# Side-chain replacements in a minibinder against a response regulator receiver domain

The target is a response regulator receiver domain protein from Alphaproteobacteria.

Target sequence: MTAADPTCLRNKRILVVEDEMLIALAYEDMLTGLGCVPIGPAPSVERALLLLDDHVPDAAILDGNLNGQLSTPVAQRLCDGNIPFLLVTGYETMATADPVLRHARRVSKPVNPRRLLAEMVQAFCAC

Starting minibinder: MEREIRRLAKKFIRIGKNPFGFSPEEIIKKLEERKEWLINNFAPPGKGEEYYRMFKKILKELLAQ

Computed backbone of the complex, before any changes:
Amino acid sequence: MTAADPTCLRNKRILVVEDEMLIALAYEDMLTGLGCVPIGPAPSVERALLLLDDHVPDAAILDGNLNGQLSTPVAQRLCDGNIPFLLVTGYETMATADPVLRHARRVSKPVNPRRLLAEMVQAFCAC
Amino acid sequence: MEREIRRLAKKFIRIGKNPFGFSPEEIIKKLEERKEWLINNFAPPGKGEEYYRMFKKILKELLAQ
């Protein structure tokens, strides 16, 4: 498919949930360069849930593990609100028994920018 | 190169202060801990050390203000 046209992402409000500063910067910079509106970054489950109380994002990029805590509560809130998200995950998170994480659309670490963009278009523009 | 690094360093400081809640010293440490990641994801090919040195220099300049 020719799904790499990023114009459909313009003006989408995208929640970023990531506990590492430099990675969070990279996501924010990429999103602004695509014309998106970043919400966050949220470095923890608690901070992400607080942002979700105040915002209804169009989509989210969610790290699977935040400071040793699985991001299940955030993923569940996103699913409950019908908010599409990409789960950025390391090796160990992919084996989790939590259904909401196990069934999520995943991007494996280390993140390849071209693959991330393609996954964002597929996940965030298909509906 | 320098203009782009200054733009990114300003964002890095902003994020580091809120929501991450780090001191200036902690912000510098977080960059140093991820030197190779910074080089691999931001630096032009063949200019990794130059990019890192300039990023760190500019970061320290901005934090001293």
């Amino acid at each position: 498919m020719t799904a790499a046209d990023p114009t459909c992402l313009r003006n989408k409000r995208i929640l970023v949930v990531e506990d590492e500063m430099l990675i969070a910067l990279a996501y924010e910079d990429m999103l602004t360069g695509l014309g998106c509106v970043p919400i966050g970054p949220a470095p923890s489950v608690e901070r992400a849930l607080l942002l979700l109380d105040d915002h209804v994002p169009d989509a989210a990029i969610l790290d699977g593990n935040l400071n040793g805590q699985l991001s299940t509560p955030v993923a569940q809130r996103l699913c409950d609100g019908n908010i599409p998200f990409l789960l950025v995950t390391g090796y160990e998170t992919m084996a989790t028994a939590d259904p909401v994480l196990r069934h999520a659309r995943r991007v494996s670490k280390p993140v390849n920018p071209r693959r991330l963009l393609a996954e964002m278009v597929q996940a965030f523009c298909a509906c | 190169m320098e203009r782009e690094i200054r733009r990114l360093a300003k964002k890095f400081i902003r994020i580091g202060k809120n929501p991450f809640g780090f001191s200036p010293e902690e912000i510098i440490k977080k960059l140093e801990e991820r030197k190779e990641w910074l080089i691999n994801n931001f630096a032009p090919p063949g200019k990794g050390e130059e990019y890192y040195r300039m990023f760190k220099k500019i970061l320290k300049e901005l934090l001293a203000q």

Every structure and outcome here comes from a computer prediction, and none has been confirmed by experiment.

## 1. W37F

Q: What happens when W37F trades the double ring of Trp37, in the binder's second helix, for a single ring?

A: The candidate ranks level with the parent, here the starting design, which is kept. Trp37 rests against the target's Leu22, Ile23 and Ala26, and Phe37 reaches the same residues. A smaller aromatic side chain appears sufficient to cover this nonpolar patch.

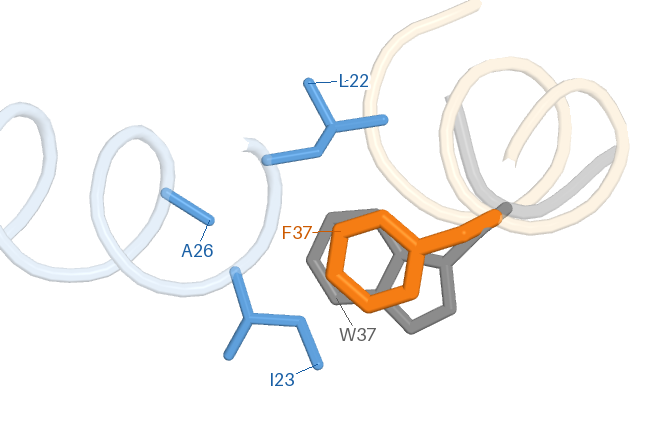
W37F is shown with the old side chain in gray, the new one in orange, and the target's Leu22, Ile23 and Ala26 in blue. Dashes in these pictures mark polar contacts in a single prediction; a bond that most other predictions lack is treated as absent in the text.

## 2. L8K

Q: L8K puts a positive charge into the binder's first helix. How does it fare?

A: It ranks far worse. Leu8 lies against the target's Leu25 and Asp29, while the lysine candidate cannot be placed reliably on the target. One might expect lysine to pair with the aspartate, but losing nonpolar cover for Leu25 may matter more.

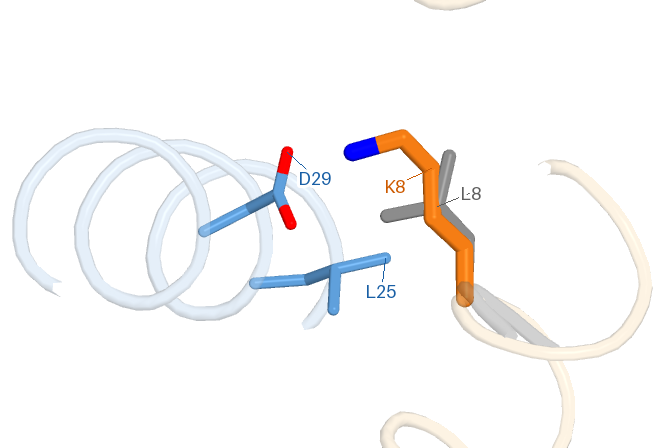
L8K is overlaid on the parent's pose beside target residues Leu25 and Asp29.

## 3. R34E

Q: Suppose R34E reverses a charge in the binder's second helix. What follows?

A: The modelled interaction gets much weaker. Arg34 forms a salt bridge with the target's Glu20 and leans on Leu22 nearby. The candidate has no dependable bound structure, though in the parent's arrangement its glutamate would face another negative charge, making repulsion a plausible contributor.

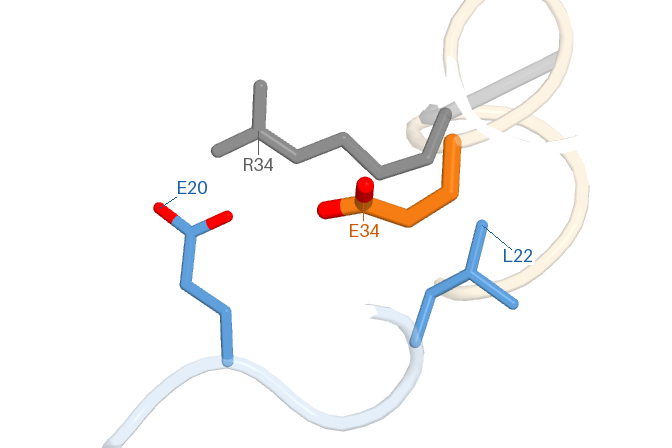
R34E is superimposed on the parent's pose with the target's Glu20 and Leu22.

## 4. R34Q

Q: And if the same position becomes neutral and polar, through R34Q?

A: This candidate also ranks far worse, and its position on the target is uncertain. Glutamine cannot reproduce arginine's salt bridge to the target's Glu20, but it would not repel that residue either. Repulsion alone therefore cannot account for both results.

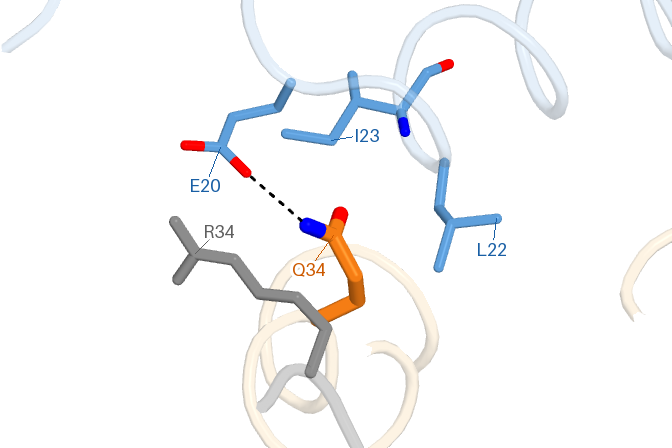
R34Q appears with the target's Glu20, Leu22 and Ile23.

## 5. I15K

Q: How does the binder's first helix respond to I15K, which exchanges a branched hydrocarbon for a flexible, charged chain?

A: The ranking is far worse. Ile15 touches both Leu25 in a target helix and Pro41 in a target loop. With lysine, the prediction settles on no clear complex, perhaps because a charge would have to shed water to sit between those nonpolar groups.

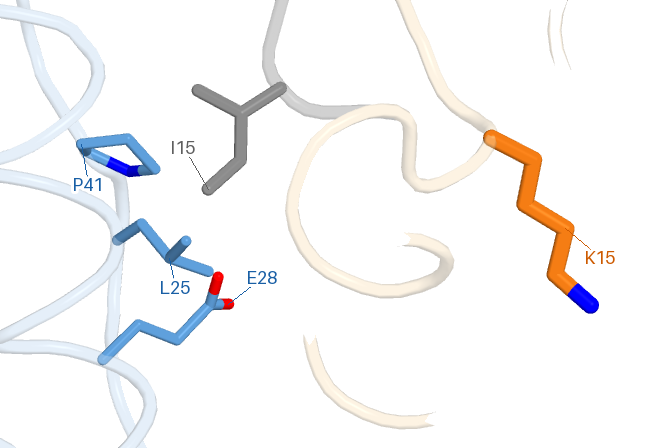
I15K is laid over the parent's pose near target residues Leu25, Glu28 and Pro41.

## 6. F20L

Q: F20L keeps a position in the binder's first helix hydrophobic but removes its ring. Does that matter?

A: Yes, the modelled interaction becomes far weaker. Phe20 nestles among the target's Asp19, Glu20, Met21, Ala24 and Pro43, whereas the leucine candidate finds no convincing placement. The site seems to reward a broad, flat shape that a shorter, forked side chain cannot supply.

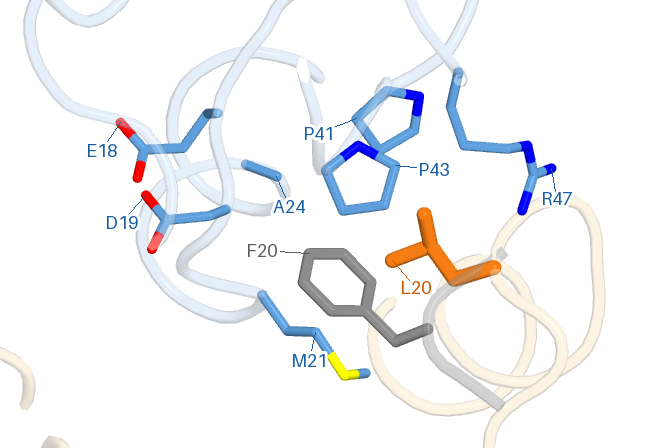
F20L is shown among target residues including Asp19, Met21, Ala24 and Pro43.

## 7. F20M

Q: What about the longer, unbranched side chain introduced by F20M?

A: It ranks worse than the parent, though the drop is smaller than with leucine. The binder's Met20 still meets the target's Asp19, Met21 and Pro43, but loses Glu20 and Ala24. Its flexibility probably lets it fill part of the space the ring occupies. Phe20 stays.

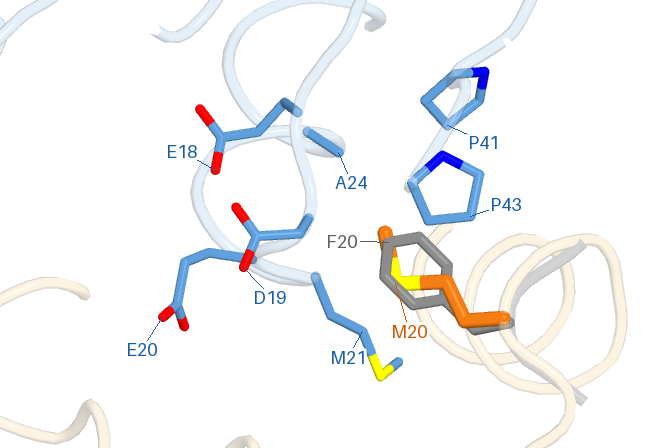
F20M is drawn with target neighbours including Asp19, Glu20, Met21, Ala24 and Pro43.

## 8. F22W

Q: In the loop after the binder's first helix, F22W enlarges an aromatic side chain. Which way does the ranking move?

A: It gets far worse. Phe22 contacts the target's Met21, as do the binder's Phe12, Phe20, Ile27 and Lys30. Such a crowded cluster may lack room for tryptophan, although the candidate's predicted complex is too uncertain to demonstrate a clash.

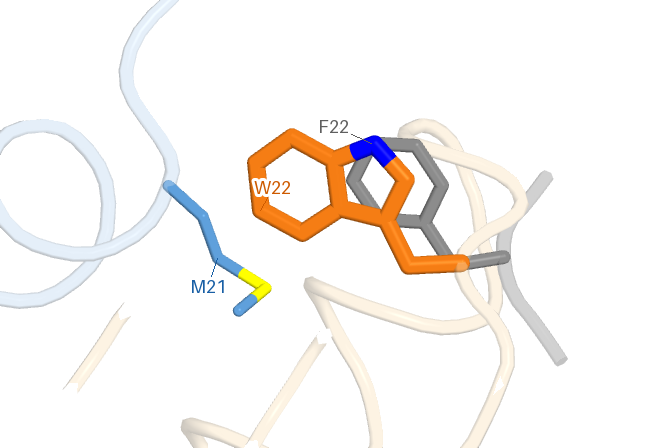
F22W is seen next to the target's Met21.

## 9. L38V

Q: What does L38V do by shortening a hydrophobic side chain in the binder's second helix?

A: It weakens the modelled interaction. Leu38 reaches the target's Leu22, and with valine no trustworthy docking emerges. Valine has less reach and, because it branches close to the backbone, suits a helix less well. Either property could contribute.

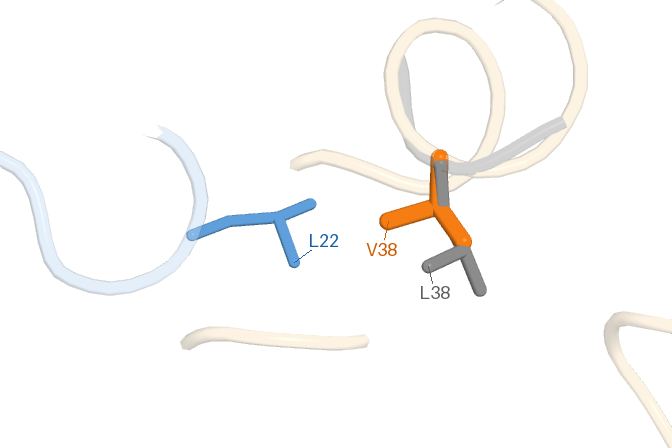
L38V is placed on the parent's pose beside the target's Leu22.

## 10. R34I

Q: R34I makes binder position 34 entirely nonpolar. How does that compare with the parent?

A: The candidate ranks far worse and has no well-defined bound arrangement. Isoleucine might in principle preserve arginine's contact with the target's Leu22, but it offers nothing polar to the target's Glu20. Hydrophobic character alone appears insufficient in these mixed surroundings.

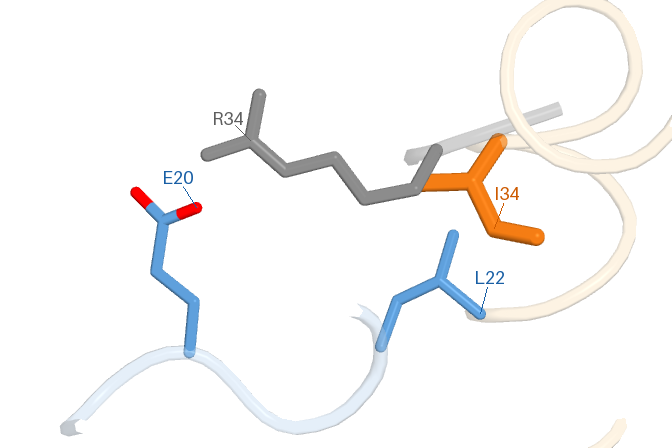
R34I is pictured with target residues Glu20 and Leu22.

## 11. L38M

Q: With L38M, binder position 38 keeps roughly its volume and gains flexibility. What is the result?

A: A much weaker modelled interaction results. The prediction is too unsure to say whether methionine retains leucine's contact with the target's Leu22. Taken with valine, this suggests that leucine's particular shape matters, beyond simply being hydrophobic.

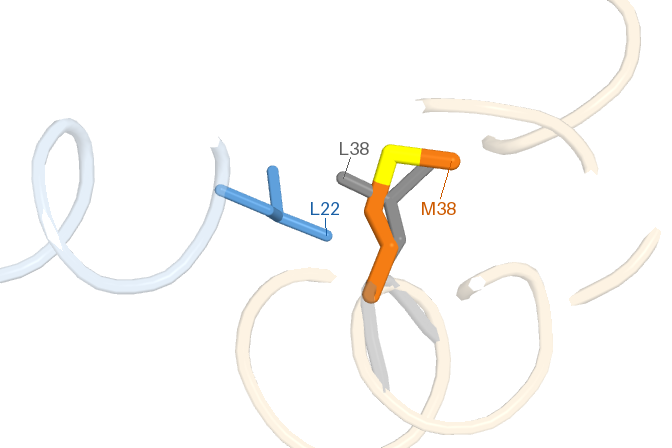
L38M is superimposed on the parent's pose, with the target's Leu22 drawn.

## 12. K56Y

Q: Over in the binder's third helix, K56Y swaps a charged chain for an aromatic ring. Is there any effect?

A: The candidate ranks worse. Neither Lys56 nor Tyr56 touches the target consistently, so the contacts do not explain the decline. An indirect effect on the binder's own fold is possible.

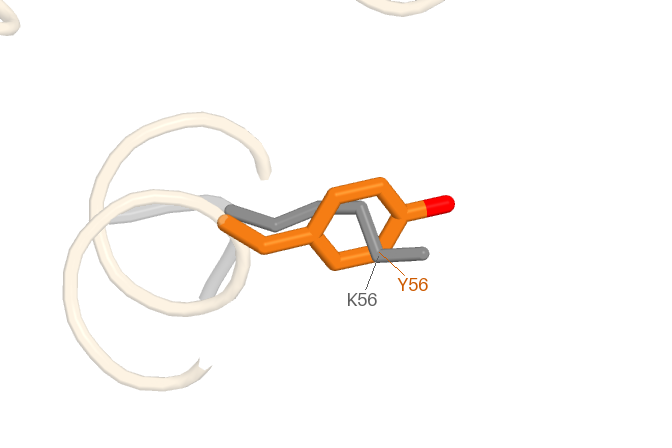
K56Y is shown with no target residue near enough to draw.

## 13. I27P

Q: What comes of I27P, which places proline in the binder's second helix?

A: It ranks far worse than the parent. Ile27 helps enclose the target's Met21, and the proline candidate lacks a credible binding geometry. Proline has no backbone amide hydrogen to donate, so it may distort the helix as well as remove isoleucine's packing surface.

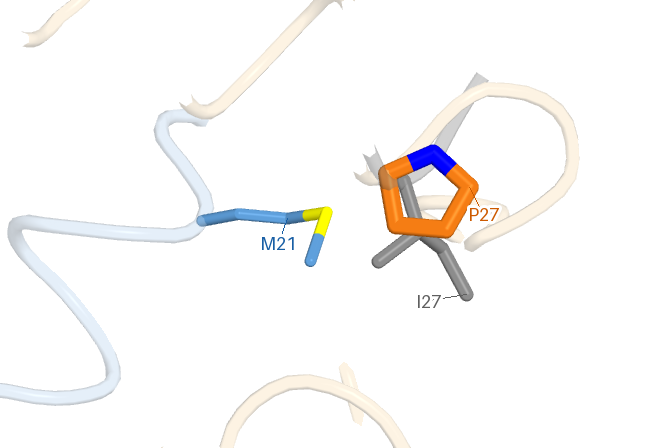
I27P is overlaid on the parent's pose near the target's Met21.

## 14. I15W

Q: Back at binder position 15, how does the large aromatic replacement I15W perform?

A: The modelled interaction gets weaker, though less sharply than with lysine. Whether tryptophan takes over isoleucine's contacts with the target's Leu25 and Pro41 is unresolved. Its largely nonpolar surface may suit the site while its bulk fits poorly.

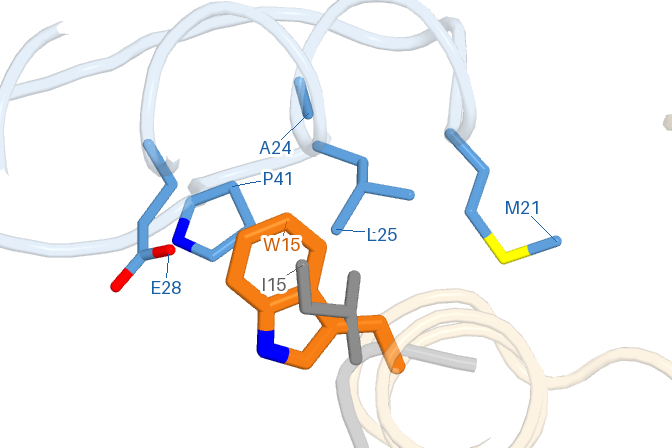
I15W appears among the target's Met21, Ala24, Leu25, Glu28 and Pro41.

## 15. I15R

Q: Where does I15R rank, with a long side chain that spreads positive charge across its tip?

A: It ranks far worse, and no reliable complex is predicted. The target's Glu28 is nearby as a possible partner, yet neither arginine nor lysine improves on Ile15. All three replacements are consistent with a preference for a compact hydrophobe between the target's Leu25 and Pro41.

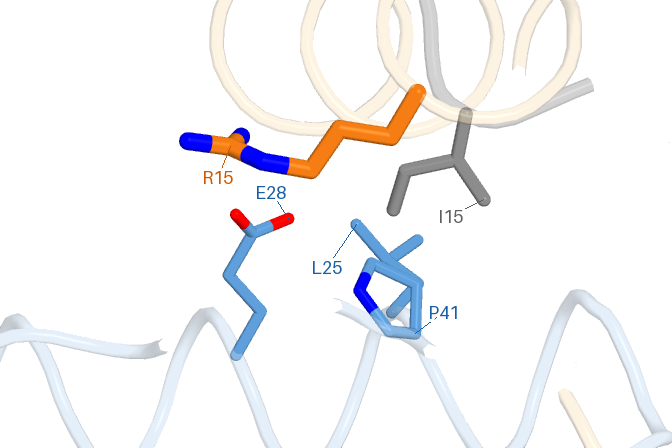
I15R is laid onto the parent's pose alongside target residues Leu25, Glu28 and Pro41.

## 16. L38K

Q: What happens when L38K brings a charged amino group to the binder's second helix?

A: The modelled interaction weakens greatly, leaving the binder's placement in doubt. Lysine is probably a poor substitute for Leu38 against the target's nonpolar Leu22. A shorter, a more flexible and a charged side chain all trail leucine here.

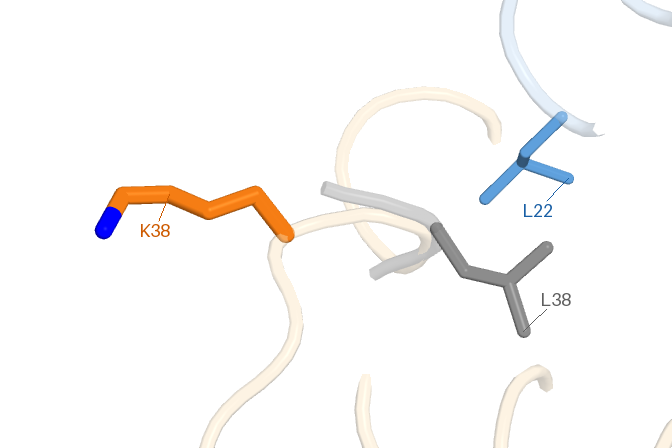
L38K is set on the parent's pose next to the target's Leu22.

## 17. R14V

Q: R14V exchanges a long, basic side chain in the binder's first helix for a small nonpolar one. How does it rank?

A: Far worse, so the starting design remains the parent. Arg14 makes a salt bridge to the target's Glu28, which valine cannot form. The candidate's contacts cannot be read with confidence, but the missing charge pair and valine's weaker helix preference are both reasonable explanations.

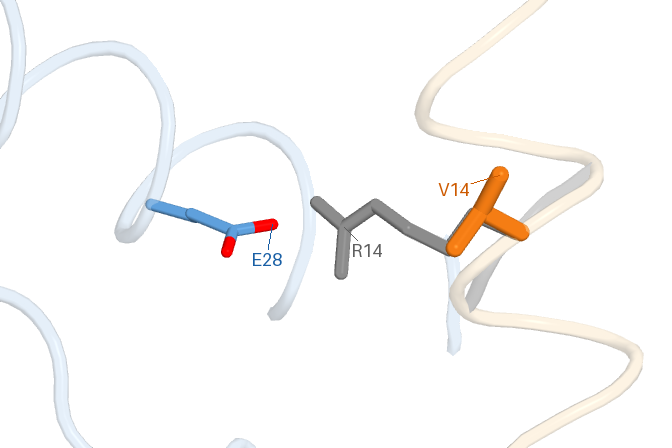
R14V is shown with the target's Glu28.

## 18. P19N

Q: Near the end of the binder's first helix, P19N replaces a rigid ring with a small amide. What does this do?

A: The modelled interaction gets stronger, and this candidate becomes the parent. Pro19 sits against the target's Pro41 and Pro43 and has a backbone hydrogen bond to the target's Arg47. Asn19 gives up Pro43, keeps the other contacts and adds a hydrogen bond to the backbone of Pro41. Elsewhere, the binder's Phe42 gains contact with the target's Leu25. Loops often leave backbone groups available for bonding, and satisfying one plausibly contributes to the gain.

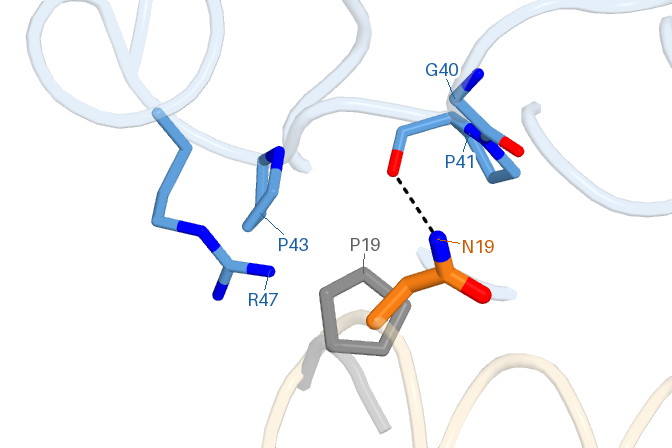
P19N is drawn with the target's Gly40, Pro41, Pro43 and Arg47.

## 19. R34N

Q: With Asn19 carried forward, what is the effect of R34N, which puts a short, neutral amide in the binder's second helix?

A: It ranks better, and the replacement is kept. In this parent, Arg34 forms its salt bridge with the target's Glu20 but no longer touches Leu22. Asn34 drops the bridge and lies against that leucine, so the charge pair is dispensable in this setting.

A short polar side chain may fit here better than glutamate, glutamine or isoleucine. Those candidates all contain Pro19, however, so asparagine's own merits cannot be separated from the change of parent.

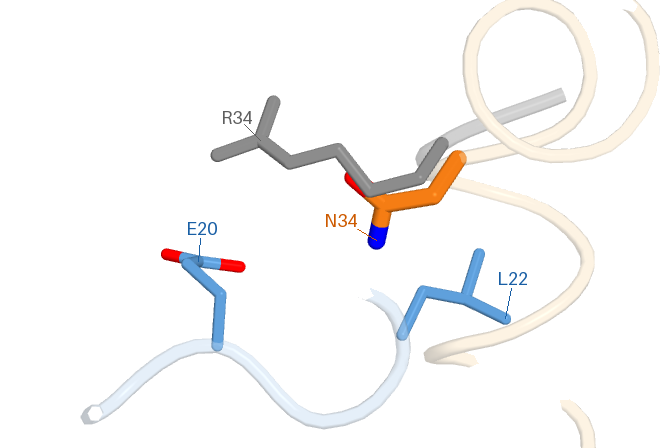
R34N is seen beside target residues Glu20 and Leu22.

## The resulting design and what the predictions favor

The best design carries P19N and R34N. It ranks far better than the start, and its interface is predicted with confidence.

Final sequence: MEREIRRLAKKFIRIGKNNFGFSPEEIIKKLEENKEWLINNFAPPGKGEEYYRMFKKILKELLAQ

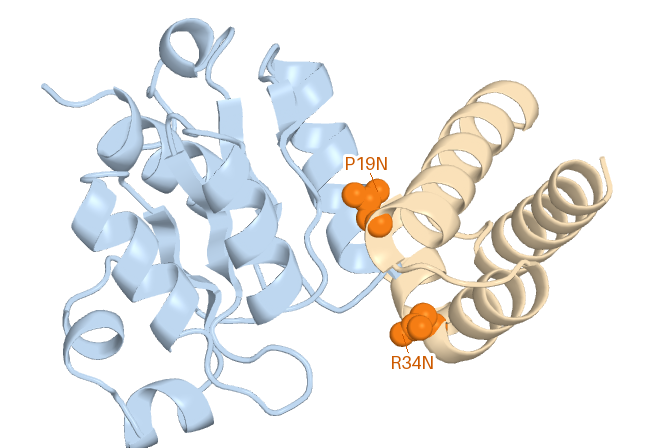
The whole final complex shows the target in pale blue and the binder in pale orange, with the side chains from P19N and R34N as orange spheres.

The predictions favor a closely fitted hydrophobic surface around the target's Met21, Leu22 and Leu25, all of which touch the binder's Phe12. The binder's Phe20, Phe22 and Ile27 surround Met21, its Leu38 meets Leu22, and its Ile15 spans Leu25 and the target's Pro41. Phenylalanine is preferred at binder positions 20 and 22, isoleucine at 15 and leucine at 8 and 38, while position 37 accepts either tryptophan or phenylalanine.

Around that core, the favored design pairs the binder's Arg14 with the target's Glu28, and its Arg7 and Lys11 with the target's Asp29, though only Arg14 is probed by a replacement. Asparagine is preferred at binder position 19, where in the final complex it hydrogen bonds to the backbone of the target's Gly40 and Pro41. Alongside it, a second asparagine is favored at binder position 34, against the target's Leu22.

On the binder, the predictions argue against positive charges at 8, 15 and 38, extra bulk at 15 and 22, losing the ring at 20, valine at 14 and proline at 27. They also disfavor glutamate, glutamine and isoleucine at 34, at least with Pro19 present. Even an exchange of one hydrophobe for another usually ranks worse here, so the predictions favor matching the target's shape as closely as its chemistry.